The target is a CoA-binding protein, or possibly one domain of it, from a Spirochaetota bacterium: MENLIRDYLIGKTFAVVGASRNPSKFGYQVFRNLLMRGKTVYPINPNIDEIDGIKVYKSIIEIPEVPFGAHFIVPPTVTEKVLEDVIKKGINYVWMQPGSESKRAIELCKNNGINVIYNRCILQIPV

The starting design is a 64-residue minibinder: SREEKLEKTKKELSKYTKKEINKIARKNGAGLMDVEDSEIDEYLKDYSKEELVEFYAKMIVGMQ

All structures and binding outcomes here are computed, not measured.

The binder's loop from G29 to D34 lies against target S20, K25, F26 and N45, while its Y47 rests on target P75. Helix 4 supplies the other side of the interface: F55 covers target V74 to P76, K58 forms a salt bridge with target E101, and M63 sits among target F26, Q97, P98 and C121. Each variant is compared with the baseline, the best design so far.

Under N28K, the interface is predicted to become stronger. Both side chains, in helix 2, only graze target F26. Elsewhere, binder M59 gains contact with target G99 and the loop gives up some contacts, so the cause is unclear. N28K enters the baseline.

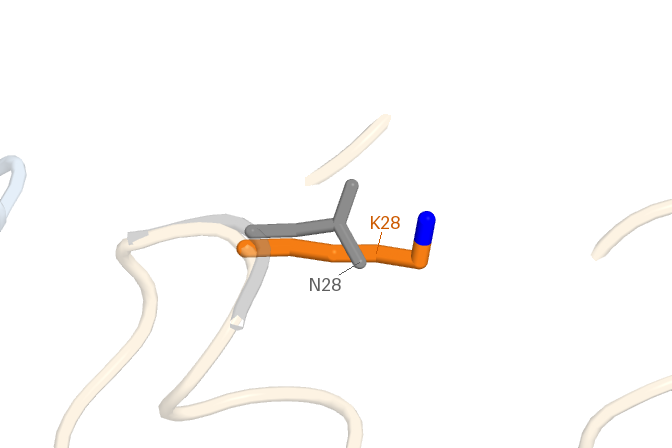
N28K has no target residue near enough to draw; close-ups show the old side chain in gray, the new in orange and target residues in blue. These views use one predicted model apiece and draw its polar contacts as dashes; the text goes by what most predictions agree on, which may be fewer bonds.

Modelling M33G suggests poorer binding. The loop methionine lies against target P46, and its backbone hydrogen-bonds to target N47. Glycine loses both contacts and bonds to target K25 instead, which may be an inadequate exchange in this baseline. The replacement is set aside.

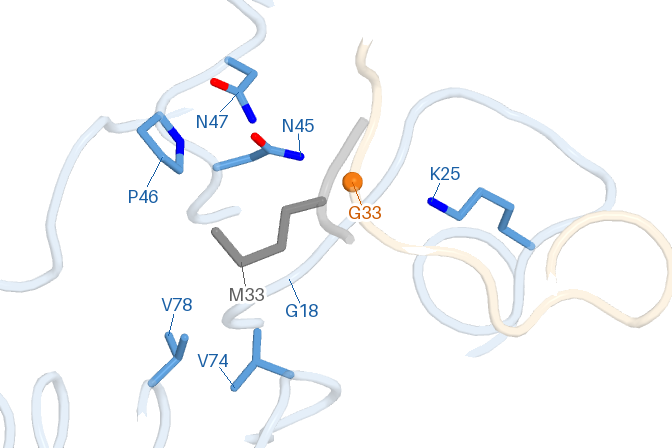
M33G, with target residues including K25, P46 and N47.

Computed affinity following L32E turns out lower. Leucine in the binder's loop touches the nonpolar ring of target P75, whereas glutamate only brushes target K25. The variant probably surrenders hydrophobic contact without earning a salt bridge, and L32 stays.

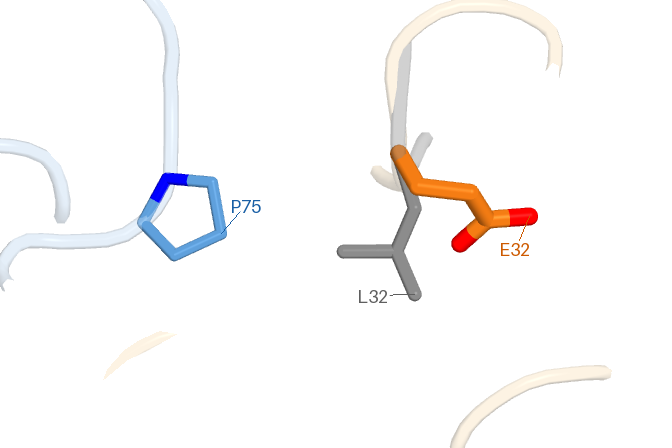
L32E beside target P75.

The expected outcome of D34E is a less stable complex. The loop aspartate hydrogen-bonds to target S20, N45 and the R21 backbone. Glutamate keeps these bonds and adds a backbone bond to target N47, so the contacts do not explain the decline. Its extra methylene may strain the fit, and D34 remains.

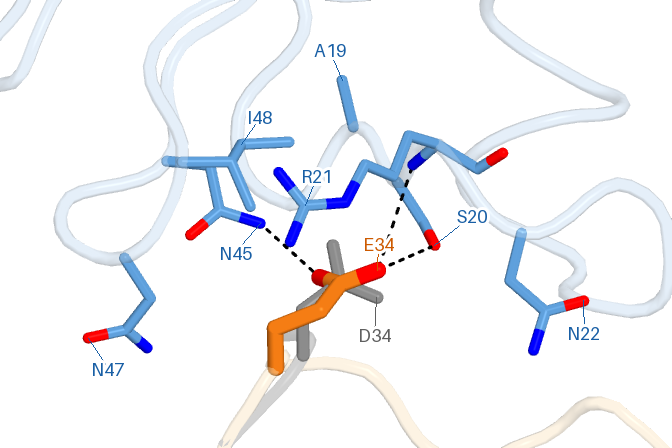
D34E among target S20, R21, N45, N47 and I48.

With Y47F, the modelled interface becomes weaker. Either ring reaches target P75 from this loop position, but only tyrosine has the hydroxyl that hydrogen-bonds to target T77. Losing that bond is the likely cost, and the baseline keeps Y47.

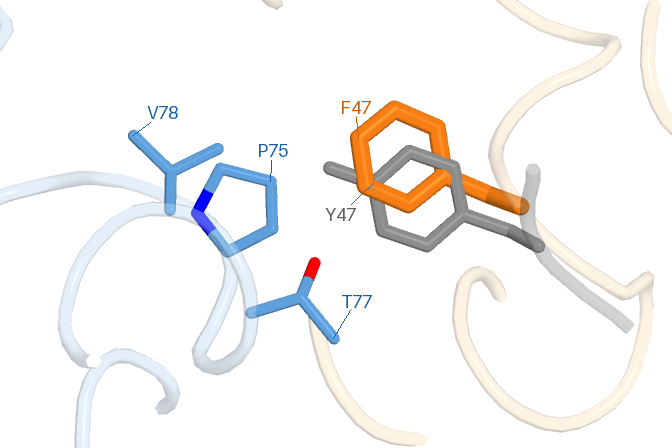
Y47F with target P75, T77 and V78.

Evaluating M33D suggests much poorer predicted binding. Like glycine, aspartate trades contacts with target P46 and N47 for a backbone bond to K25. Neighbouring binder D34 also loses its bond to the target R21 backbone, so adjacent negative charges may disturb the loop. The variant is dropped.

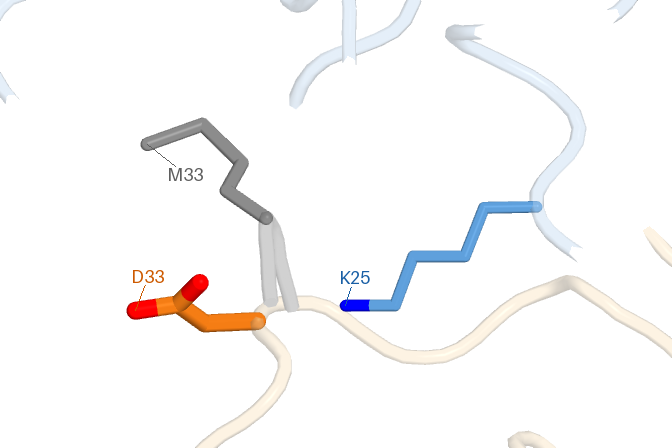
M33D near target K25, with the old binder laid onto the new pose.

Predicted affinity after M63H comes out higher. Histidine in helix 4 retains methionine's packing against target F26 and P98, touches C121 in place of I73, and hydrogen-bonds to Q97. A compact ring with polar nitrogens seems to suit a site that offers both nonpolar surface and an amide. M63H joins N28K in the baseline.

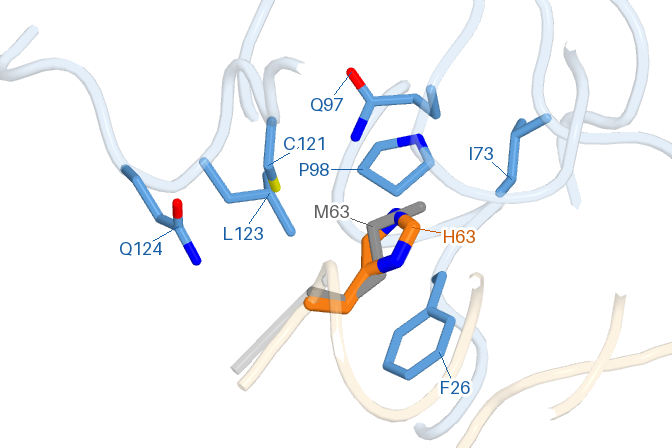
M63H among target F26, I73, Q97, P98 and C121.

Together, R2Y+M33G are predicted to stabilize the complex. In helix 1, R2 only skims target N119, and Y2 makes no lasting contact. G33 gives up methionine's packing against target G18, P46 and V74, along with backbone bonds to N45 and N47. Meanwhile, binder R26 gains a backbone bond to target K25, and binder L44 and Y47 reach target P75 and P76, respectively.

The binder may be settling differently. M33G alone is unfavorable in the earlier baseline and R2Y is untested alone, so neither can take the credit. Both are carried forward.

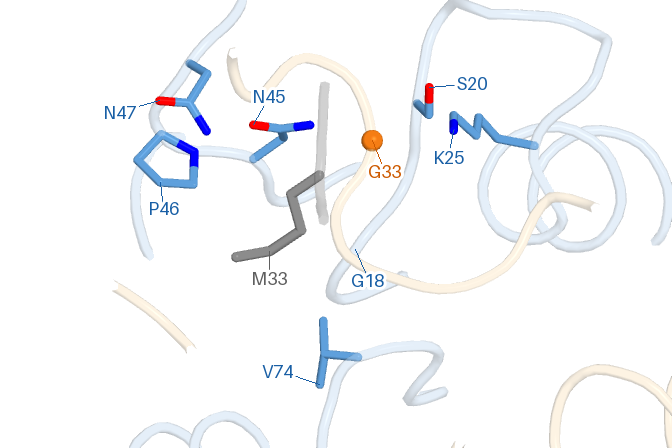
M33G from R2Y+M33G, with target G18, K25, N45, P46, N47 and V74.

Under Y47F in this new baseline, the interface is expected to become far weaker. Tyrosine now lies along target P75 to T77 and bonds to both the side chain and backbone of T77. Phenylalanine retains only the P75 contact. The hydroxyl's larger role may explain why the same replacement now costs more, and Y47 is kept.

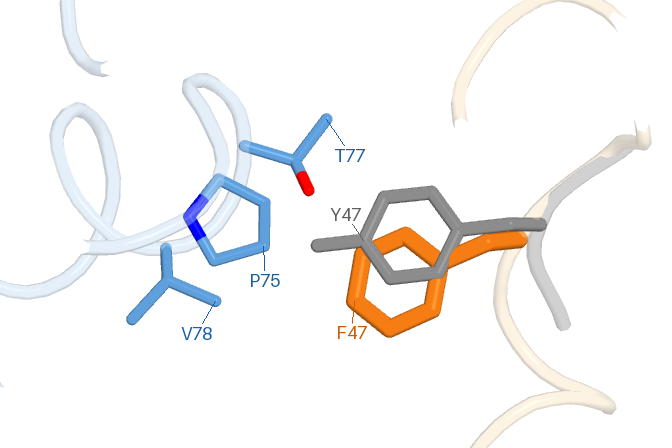
Y47F with target P75, T77 and V78, the old binder superimposed on the new pose.

Modelling K58L+H63Y points to much poorer binding. In the baseline, these helix 4 positions provide the salt bridge to target E101 and the hydrogen bond to target Q97. Leucine removes the charge and tyrosine adds bulk, but the variant cannot be placed reliably on the target, so its contacts and each replacement's share remain unknown. Neither is adopted.

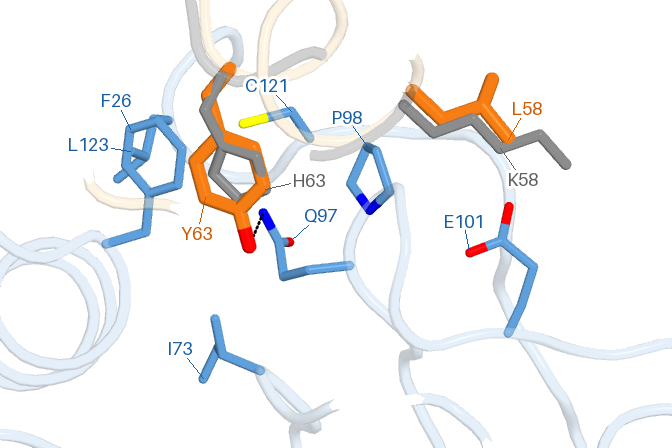
K58L+H63Y, with target residues including F26, Q97, P98 and E101.

Computed affinity following F55Y is far lower. The helix 4 phenylalanine covers target P75, P76 and G99, while tyrosine exchanges P76 for V74. Binder L32 and L44 also lose packing on this stretch. The added hydroxyl may fit poorly against such a nonpolar surface, and F55 stays.

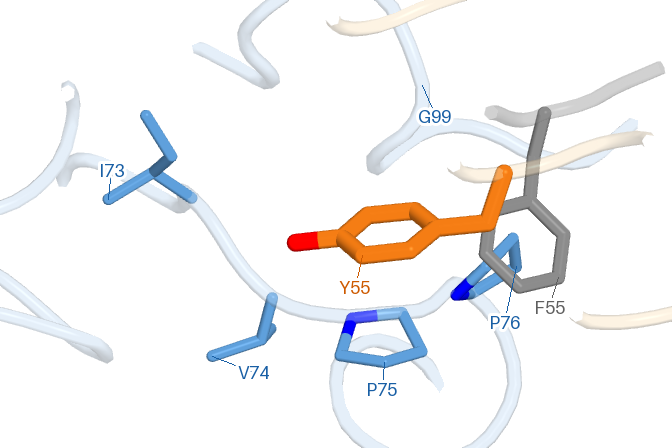
F55Y against target V74, P75, P76 and G99.

The predicted outcome of K28Y is a strongly destabilized complex. Both residues make only glancing contact with target F26, leaving no direct explanation. Binder R26, L32 and L44 lose contacts, which hints at an indirect effect on how the binder sits. K28 remains.

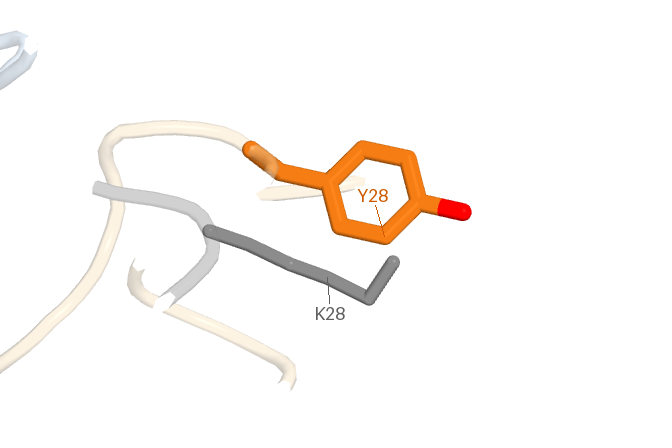
K28Y, with no target residue close enough to show.

Under D34K+F55I, the modelled interface weakens greatly. Lysine loses aspartate's hydrogen bonds to target S20, R21 and N45 and brings a positive charge near R21, though its backbone bonds to N47. Isoleucine retains only target P76 from the surface phenylalanine covers. Either change could be costly, and both are discarded.

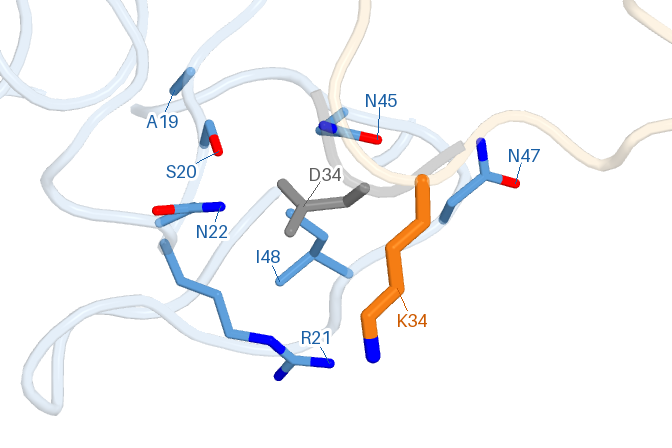
D34K from D34K+F55I, with target S20, R21, N45 and N47.

Calculations on H63S suggest much poorer binding. Serine still touches target F26 but loses P98, C121 and the bond to Q97. It is probably too short to span the site, so polarity alone appears insufficient. H63 is retained.

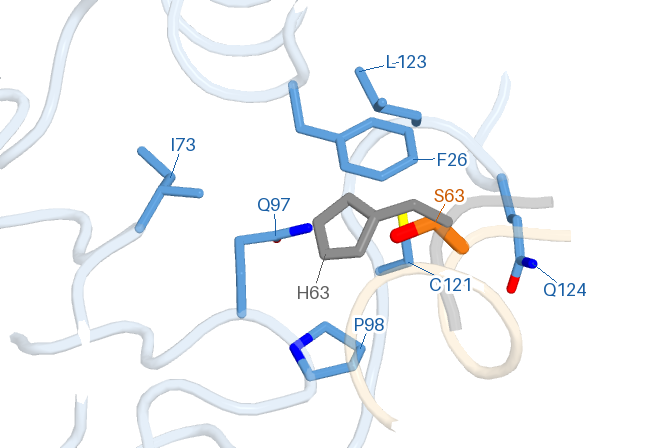
H63S with target F26, Q97, P98 and C121.

Expected affinity after G29D falls sharply. The loop glycine forms a backbone-to-backbone hydrogen bond with target F26. Aspartate presses against target S24 and F26 but loses that bond, and binder A30 loses its own contact with F26. The close backbone approach may depend on having no side chain, and G29 stays.

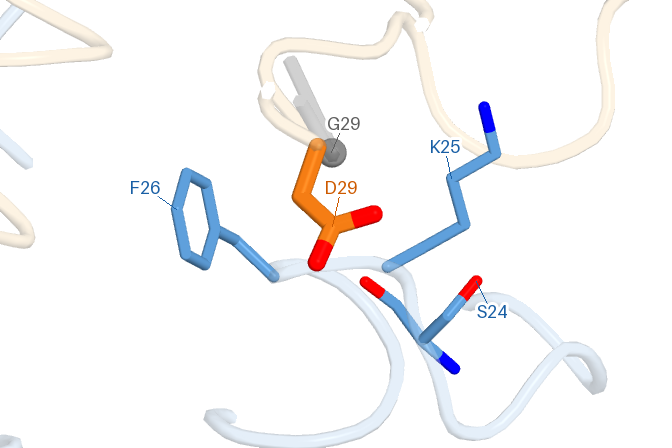
G29D beside target S24, K25 and F26.

In the model, F55S+K58Y greatly destabilizes the complex. Serine keeps target P76 and bonds to the G99 backbone, but gives up P75. Tyrosine lies against target P98, G99 and E101 and bonds to N119, without the salt bridge. These new contacts apparently cannot repay the lost ring packing and charge pairing, though the two effects are not separated. The baseline is unchanged.

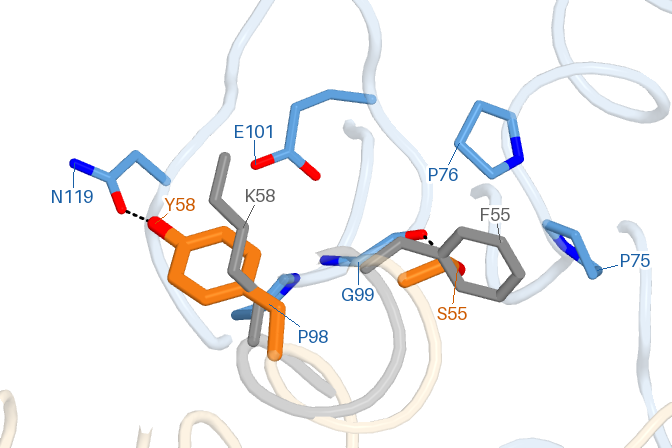
F55S+K58Y with target P75, P76, P98, G99, E101 and N119.

With H63F, the interface is predicted to become much weaker. Phenylalanine packs broadly against target F26, Q97, P98, C121 and L123, yet cannot make histidine's hydrogen bond to Q97. Taken with methionine and serine, this suggests that the site rewards a side chain that both fills it and bonds to it. H63 is kept.

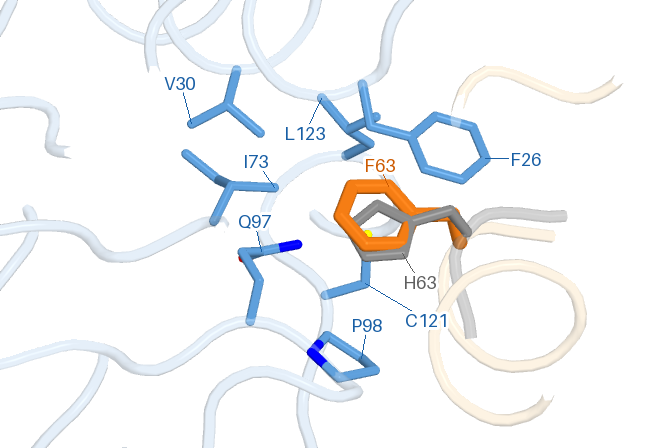
H63F among target F26, Q97, P98, C121 and L123.

The best design overall carries R2Y+N28K+M33G+M63H and is predicted to bind far better than the start, with a confidently modelled interface.

Its sequence is: SYEEKLEKTKKELSKYTKKEINKIARKKGAGLGDVEDSEIDEYLKDYSKEELVEFYAKMIVGHQ

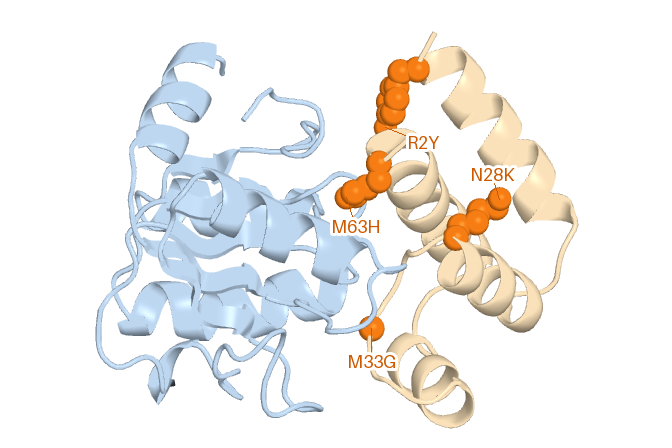
The whole final complex, with the target in pale blue, the binder in pale orange and the side chains changed by R2Y+N28K+M33G+M63H as orange spheres.

For this target, the predictions favor nonpolar packing flanked by closely fitted polar contacts. Binder L32, L44, Y47 and F55 cover target V74 to P76, with a plain aromatic ring preferred at 55 and a hydroxyl at 47 to reach target T77. The binder's loop does best with glycine at 29 against the target F26 backbone and a short acidic side chain at 34 for target S20, R21 and N45. In helix 4, histidine at 63 combines packing with a bond to target Q97, and lysine at 58 pairs with target E101, although it is never replaced alone. Lysine is also favored at binder position 28, for no evident reason, while glycine at 33 is supported only alongside Y2 and H63.

The predictions argue against acidic residues at binder positions 29, 32 and 33, a longer side chain at 34, removing the hydroxyl at 47 or adding one at 55, and a very small or purely nonpolar residue at 63.